The target, an anti-sigma factor antagonist from Chloroflexota, poses a problem of mixed chemistry. Its site combines a hydrophobic helical face with an exposed phenylalanine and a rim of charged side chains, mostly acidic. A binder, here a nanobody, has to cover the nonpolar surface while accommodating the charges around it.

Target sequence: MELQTKQLNPQAVLIRINGRFDAAVVEQVKRVWIEDETIHFVVADLSETTFIDSIGLATLVSGLKSTRQRGGELILLKPTEPVKVILELTRMNMVFKMAATLDEVEALTKAS

Starting nanobody: QVQLQESGGGLVQPGGSLRLSCAASGSISSIDVVGWYRQAPGKQREPVAISRSGYSPIYAEPVKGRFTISRDNAQNKVYLQMNSLKPEDTAVYYCWLFRAGSTTTSWGQGTQVTVSS

Modelled complex:
């Protein structure tokens, strides 16, 4: 299992995807927001993600839609160079909010 | 530390073809991701194609169906086959490599492609 989760606060979860973000991990990633409607913020930690395919990208878009419908956001944390290239090639680099540090995401996901 | 050298650029008429080659100074068999960027005069460098073994390549929309990325690990080379070239494809083309577990990427020096009648 190459996926790790961490509760940041009652409404925010960080998901770390180690290695390839593809069909092998997609269902487990989706469960984070599908099975818990209290989750309004998802932080996708891509700092150890070496590649993402079209299925992985579609999963992130689905999560973005779900979190925004709940008044939150899906945030990409520290994408690796290959993932940044893929986001740019697919024009997804303009769609997602990105963060460079964990402190930044914790501030963005703070419940008021 | 891998050194990269692109070749195969040149002047070509619209509708023509070129095959770019990127030679690596060391083994690329452990290299996870390969790709090509281009930079046109007065524009930012933009990605063209990215490939990882076991996955379909991803291409920038303007080049889909015309460009094909490939690699030959035995020869330590990466290729970009460019067909149906257009004046908009005029740029310096760079190859790059990303090794998993590294904080750095390797870049080539570039090869000029000019598409003009």
């Amino acid at each position: 299992m190459e996926l790790q989760t961490k509760q940041l606060n009652p409404q925010a979860v960080l998901i770390r995807i180690n290695g390839r973000f593809d069909a092998a991990v997609v269902e487990q990633v989706k469960r984070v927001w599908i099975e818990d409607e209290t989750i309004h913020f998802v932080v996708a930690d891509l700092s150890e993600t070496t590649f993402i395919d079209s299925i992985g990208l579609a999963t992130l878009v689905s999560g973005l839609k779900s979190t925004r419908q709940r008044g939150g956001e899906l945030i990409l944390l520290k994408p690796t160079e290959p993932v940044k290239v893929i986001l740019e090639l697919t024009r997804m680099n303009m769609v997602f909010k990105m963060a460079a540090t964990l402190d930044e995401v914790e501030a963005l996901t703070k419940a008021s | 530390q891998v050194q990269l050298q692109e070749s195969g650029g040149g002047l070509v008429q619209p509708g023509g073809s070129l095959r770019l080659s990127c030679a690596a100074s060391g083994s690329i068999s452990s290299i996870d991701v390969v790709g090509w960027y281009r930079q046109a005069p007065g524009k930012q460098r933009e990605p063209v194609a990215i490939s990882r073994s076991g996955y379909s390549p991803i291409y920038a929309e303007p080049v889909k169906g015309r460009f094909t990325i490939s690699r030959d690990n035995a020869q330590n080379k990466v290729y970009l086959q460019m067909n149906s070239l257009k004046p908009e494809d005029t740029a310096v083309y760079y190859c790059w490599l990303f090794r998993a577990g590294s904080t750095t990427t390797s870049w080539g020096q570039g090869t000029q492609v000019t598409v003009s009648s």

All structures are computed, and each outcome comes from comparing predicted interfaces, with nothing measured. Numbering runs sequentially along each chain rather than by an antibody scheme. Every change is made in the binder and judged against the running best, initially the starting nanobody.

## Step 1: positions 33 and 52

V33->I in CDR1 accompanies R52->E in CDR2. V33 rests on target P82, while R52 lies against target F51 and the like-charged R20. The pair is predicted to impair binding and is dropped. The variant has no reliable pose, so whether glutamate could pair with R20 remains open.

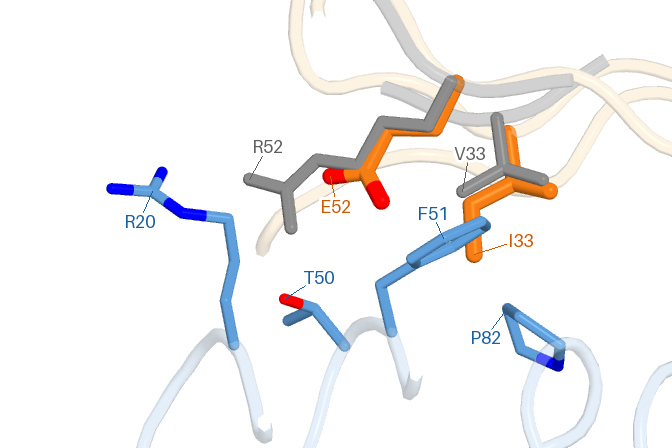
V33->I and R52->E, laid onto the earlier pose near target R20, F51 and P82, with old side chains gray, new ones orange and target residues blue. Dashes in these pictures mark polar contacts in a single prediction; the description keeps to bonds found in a majority of the models.

## Step 2: positions 52 and 99

R52->Q replaces the arginine beside target R20 and F51, and R99->K alters a CDR3 residue with no consistent contact. The modelled interface improves, and both changes carry forward. Q52 touches only F51, and K99 stays off the target. Relief of charge repulsion is conceivable, but neither change can be credited separately.

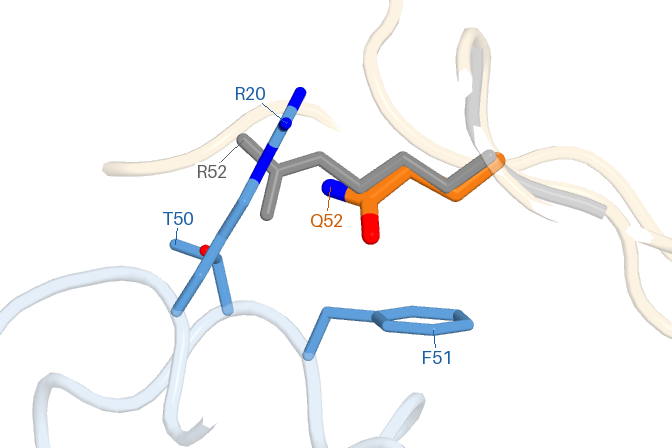
R52->Q beside target R20, T50 and F51.

## Step 3: positions 55 and 100

Y55->I in CDR2 comes with A100->I in CDR3. Y55 packs against target R20, F51 and D53 and hydrogen-bonds to D22, while A100 touches target T50. Predicted binding suffers greatly, and the running best stands. No dependable pose emerges. Isoleucine lacks the tyrosine's ring and hydroxyl, though extra bulk at 100 could also matter.

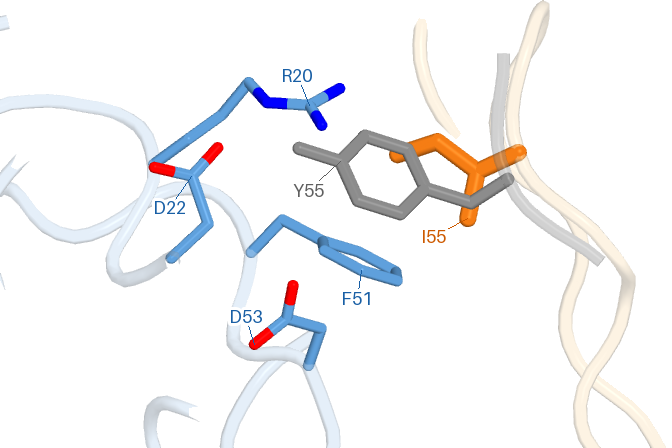
Y55->I among target R20, D22, F51 and D53.

## Step 4: position 103

T103->K changes a CDR3 threonine that has no stable contact. This is predicted to improve binding and joins the running best. K103 reaches target E48 and T50, forming a salt bridge with E48. A long, positive side chain probably suits this acidic edge, which threonine is too short to engage.

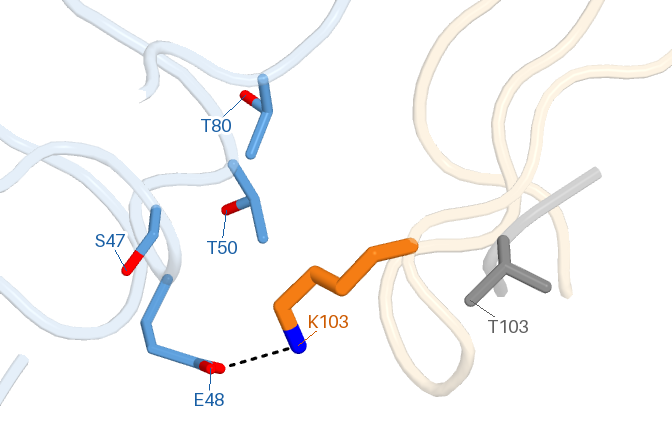
T103->K near target S47, E48, T50 and T80, with the old binder laid onto the new pose.

## Step 5: positions 52 and 59

Q52->F and Y59->W enlarge CDR2 residues. Q52 sits on target F51, and Y59 only grazes target L89. The modelled interface deteriorates, so neither is kept. F52 spreads across target R20, T50 and F51, W59 remains marginal, and binder F98 loses T50. The new ring may compete with CDR3 for that spot, although the tryptophan could be responsible instead.

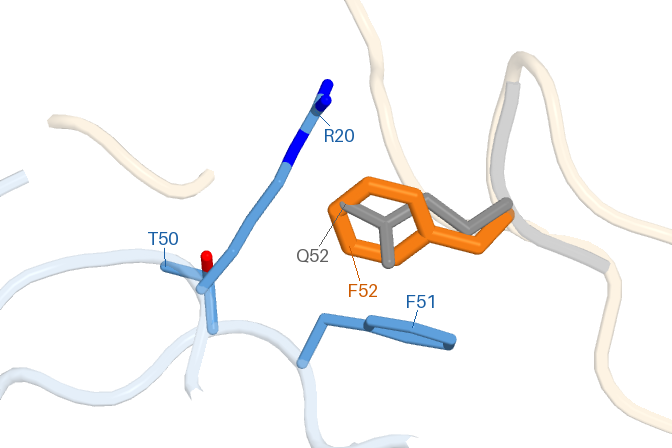
Q52->F beside target R20, T50 and F51.

## Step 6: positions 103 and 105

K103->V and T105->R move a positive charge along CDR3. K103 contacts target E48 and T50, and T105 touches target E81. The pair is predicted to impair binding severely and is discarded. R105 forms a salt bridge with E81, but V103 makes no lasting contact. Binder F98 loses target T50 and T80, and binder A100 loses T50. The new ion pair apparently cannot make up for the loosened loop.

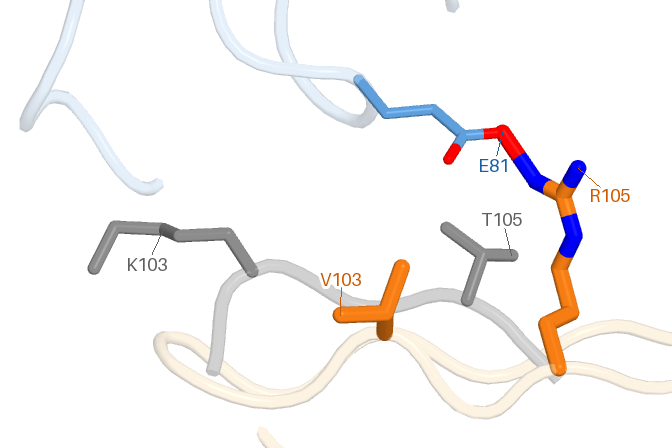
K103->V and T105->R near target E81, with the old binder laid onto the new pose.

## Step 7: positions 53 and 55

S53->V replaces a CDR2 serine that brushes target R20. Y55->F removes the hydroxyl from a ring that, in this model, lies on target R20 and F51. Predicted binding is essentially unchanged, and the running best stays. V53 has no consistent contact, while F55 retains F51. The hydroxyl seems dispensable here, unless the changes offset each other.

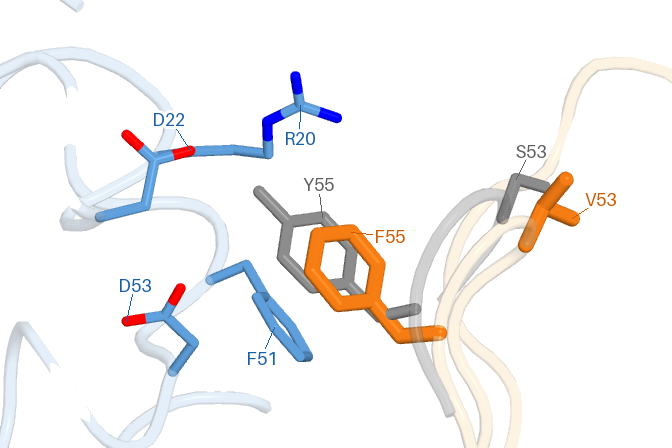
Y55->F and S53->V near target R20, D22, F51 and D53.

## Step 8: positions 52 and 96

Q52->M changes the residue on target F51, and W96->R replaces a CDR3 ring covering target E81, P82 and V85. The modelled interface improves, and both are adopted. M52 packs against R20 and F51, while R96 merely skims E81. Binder V33 gains F51, and binder Y55 gains a hydrogen bond to R20 and packing with D22. Meanwhile, binder Y37 loses its hydrogen bond to E81, and binder F98 leaves T50 and T80. A closer fit around F51 may outweigh those losses.

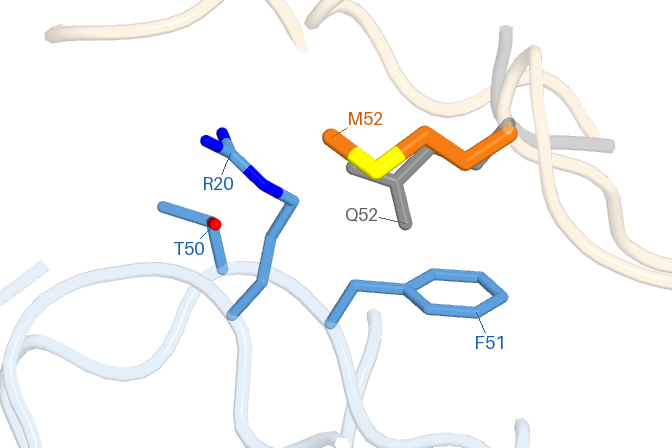
Q52->M beside target R20, T50 and F51.

## Step 9: positions 51 and 58

S51->W and I58->M both fall in CDR2. S51 barely reaches target F51, whereas I58 packs against target I86 and L89. A large loss of binding is predicted, and both are rejected. W51 finds no steady partner, and M58 keeps I86 but trades L89 for target D53. Methionine may cover the hydrophobic helix less well, or tryptophan may distort the loop.

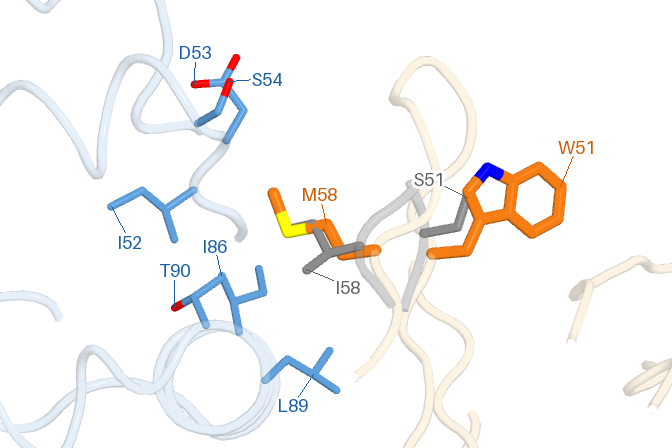
I58->M and S51->W, with target D53, I86 and L89 among the residues drawn.

## Step 10: positions 55 and 104

Y55->V is paired with T104->H in CDR3. Y55 hydrogen-bonds to target R20 and D22 and also packs against F51 and D53. T104 has no regular contact. The modelled interface deteriorates sharply, leaving the running best in place. V55 holds only F51, and H104 stays unengaged. Since phenylalanine was tolerated with similarly sparse contacts, the missing ring is a likelier cause than the missing hydroxyl.

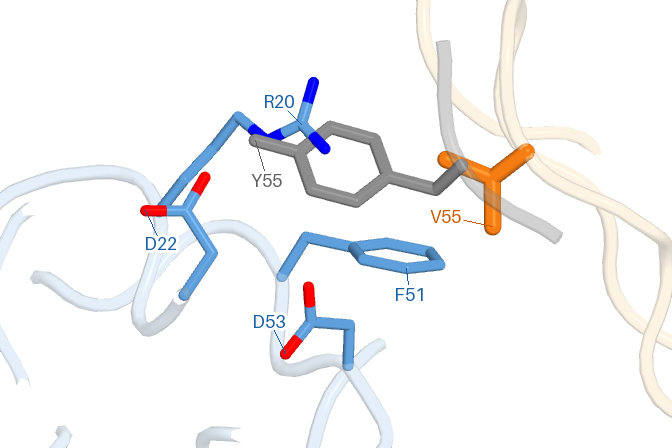
Y55->V among target R20, D22, F51 and D53.

## Step 11: positions 52 and 103

M52->R and K103->T restore starting residues. M52 lies on target R20 and F51, while K103, in the current pose, just grazes target E81. Together they are predicted to impair binding greatly, and neither is retained. R52 keeps methionine's partners and hydrogen-bonds to target T50, but puts a like charge near R20. T103 also grazes E81. These contacts do little to explain so large a loss.

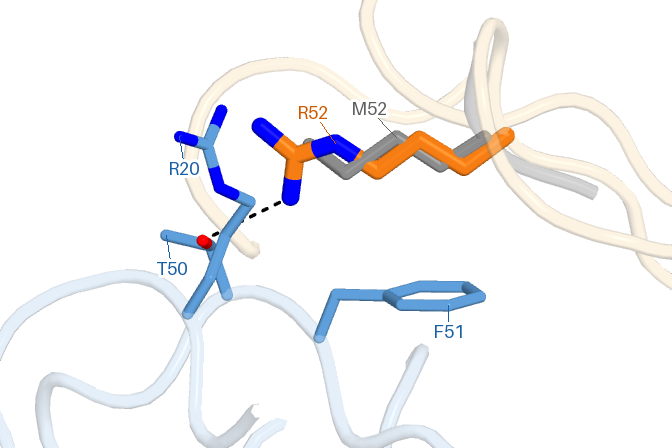
M52->R beside target R20, T50 and F51.

## Step 12: positions 52 and 96

M52->R is tried again, now with R96->W. M52 contacts target R20 and F51, and R96 hardly touches target E81. Predicted binding improves, making this the running best. R52 packs against R20 and F51 despite its charge, and W96 again covers E81, P82 and V85. Binder Y37 regains its hydrogen bond to E81, and binder F98 returns from E81 to T50 and T80. Binder P47 loses packing with V85, as does binder Y55 with D22.

This design differs from that of step 4 only in having R52 for Q52, so repulsion is a doubtful explanation for step 2. The contrast with step 11 suggests that W96, K103 or both are important alongside R52.

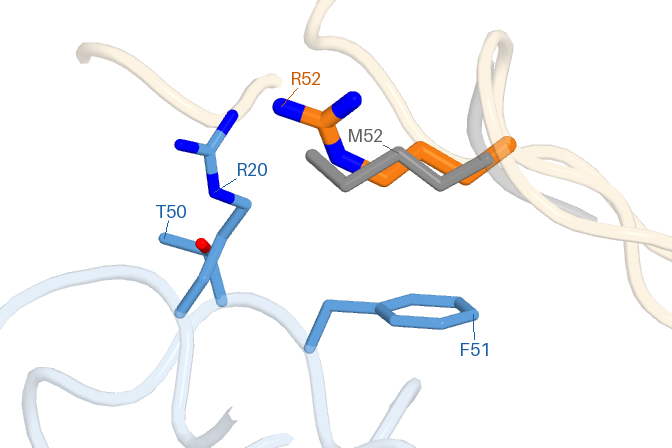
M52->R with target R20, T50 and F51.

## Step 13: positions 96 and 98

W96->Y and F98->W resize the CDR3 rings. W96 covers target E81, P82 and V85, and F98 covers target T50, T80 and P82. The modelled interface deteriorates, and the pair is set aside. Y96 keeps only V85, and W98 loses T80. The binder's Y37, A100 and K103 also lose contacts with target E81, T50 and E48, respectively. The original rings probably fit this surface more closely.

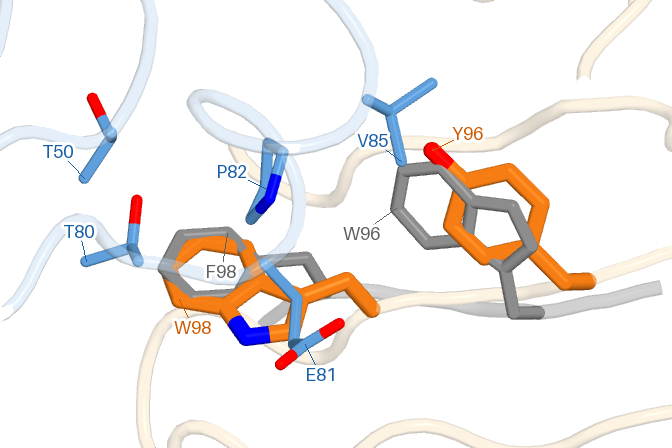
F98->W and W96->Y over target T50, T80, E81, P82 and V85.

## Step 14: position 59

Y59->Q replaces a tyrosine in only faint contact with target L89. This is predicted to impair binding severely and is not kept. Q59 touches L89 just as faintly, but binder V33 loses F51, binder I58 loses I86, and binder Y55 loses its hydrogen bond to D22. The tyrosine may therefore support the binding loops indirectly.

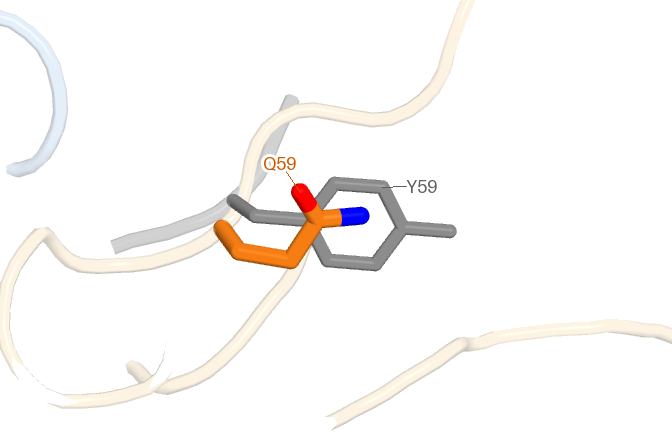
Y59->Q, with no target residue close enough to be drawn.

## Step 15: positions 52 and 96

R52->K alters the residue against target R20 and F51, and W96->L removes the ring on target E81, P82 and V85. Predicted binding weakens, so the running best is retained. K52 mirrors arginine's contacts, whereas L96 has no steady ones, and binder F98 loses target T80. Lost packing at 96 is a plausible cost, although step 8 shows that an improved design can do without that ring.

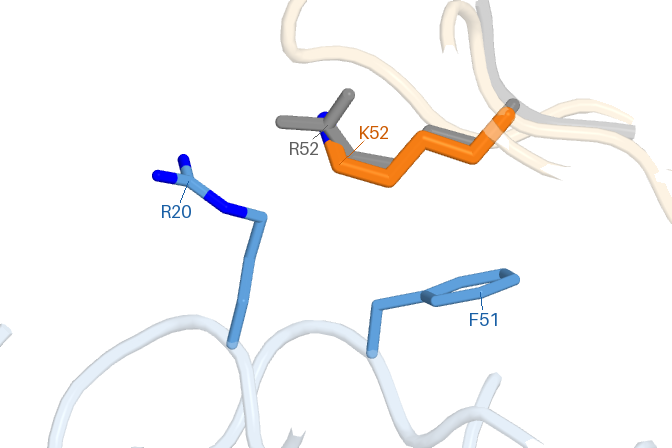
R52->K beside target R20 and F51.

## Step 16: positions 50 and 55

I50->D and Y55->N make CDR2 more polar. I50 sits on target P82, V85, I86 and L89. Y55 contacts target R20, F51 and D53 and hydrogen-bonds to D22. The modelled interface deteriorates badly, and both are dropped. No trustworthy pose remains. Burying a carboxylate against a hydrophobic helix should be costly, but the simultaneous loss of the ring prevents assigning blame.

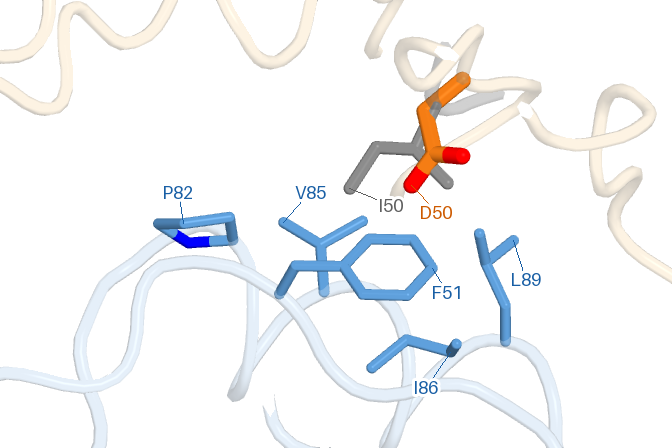
I50->D facing target F51, P82, V85, I86 and L89.

## Step 17: position 100

A100->L enlarges the alanine touching target T50. The change is predicted to impair binding and is rejected. L100 still contacts T50, and binder R52 gains a hydrogen bond there. However, binder F98 shifts from T50 and T80 to E81, and binder Y37 loses its hydrogen bond to E81. The extra bulk likely displaces CDR3.

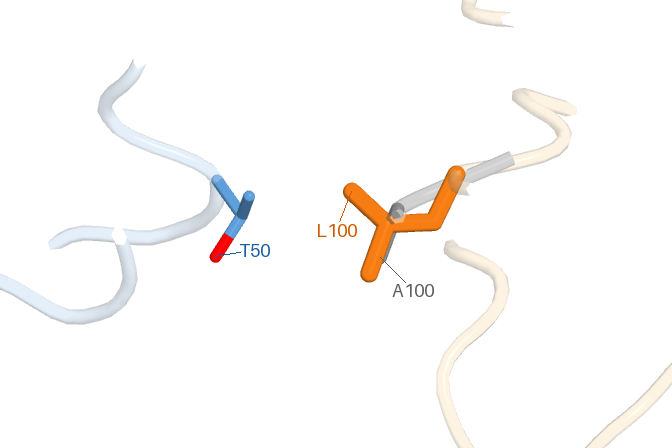
A100->L against target T50.

## What the predictions favor

The overall best design comes from step 12: QVQLQESGGGLVQPGGSLRLSCAASGSISSIDVVGWYRQAPGKQREPVAISRSGYSPIYAEPVKGRFTISRDNAQNKVYLQMNSLKPEDTAVYYCWLFKAGSKTTSWGQGTQVTVSS

Its modelled interface is confident and far better than the starting one. Only R99->K and T103->K remain as net changes, and only the latter was tested alone.

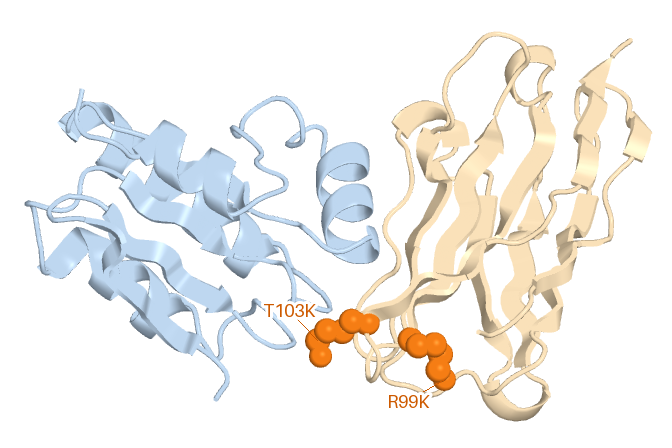
The final complex, with the target pale blue, the binder pale orange and side chains that differ from the start shown as orange spheres.

The predictions favor hydrophobic cover for target P82, V85, I86 and L89, supplied by binder I50 and I58 with framework Y37 and P47. Around target R20 and F51, they favor an aromatic ring at binder 55 and a long, flexible side chain at 52, where arginine serves despite its charge. In CDR3, they favor W96 and F98 over the surface around target T80 to P82, a small residue at 100, and lysine at 103 to reach target E48. Binder Y59 is worth preserving although it hardly meets the target.

The models argue against removing the ring at 55 or 59 and against enlarging 100. On the weaker evidence of paired changes, they also discourage a charge at 50, bulk at 51 and giving up the lysine at 103.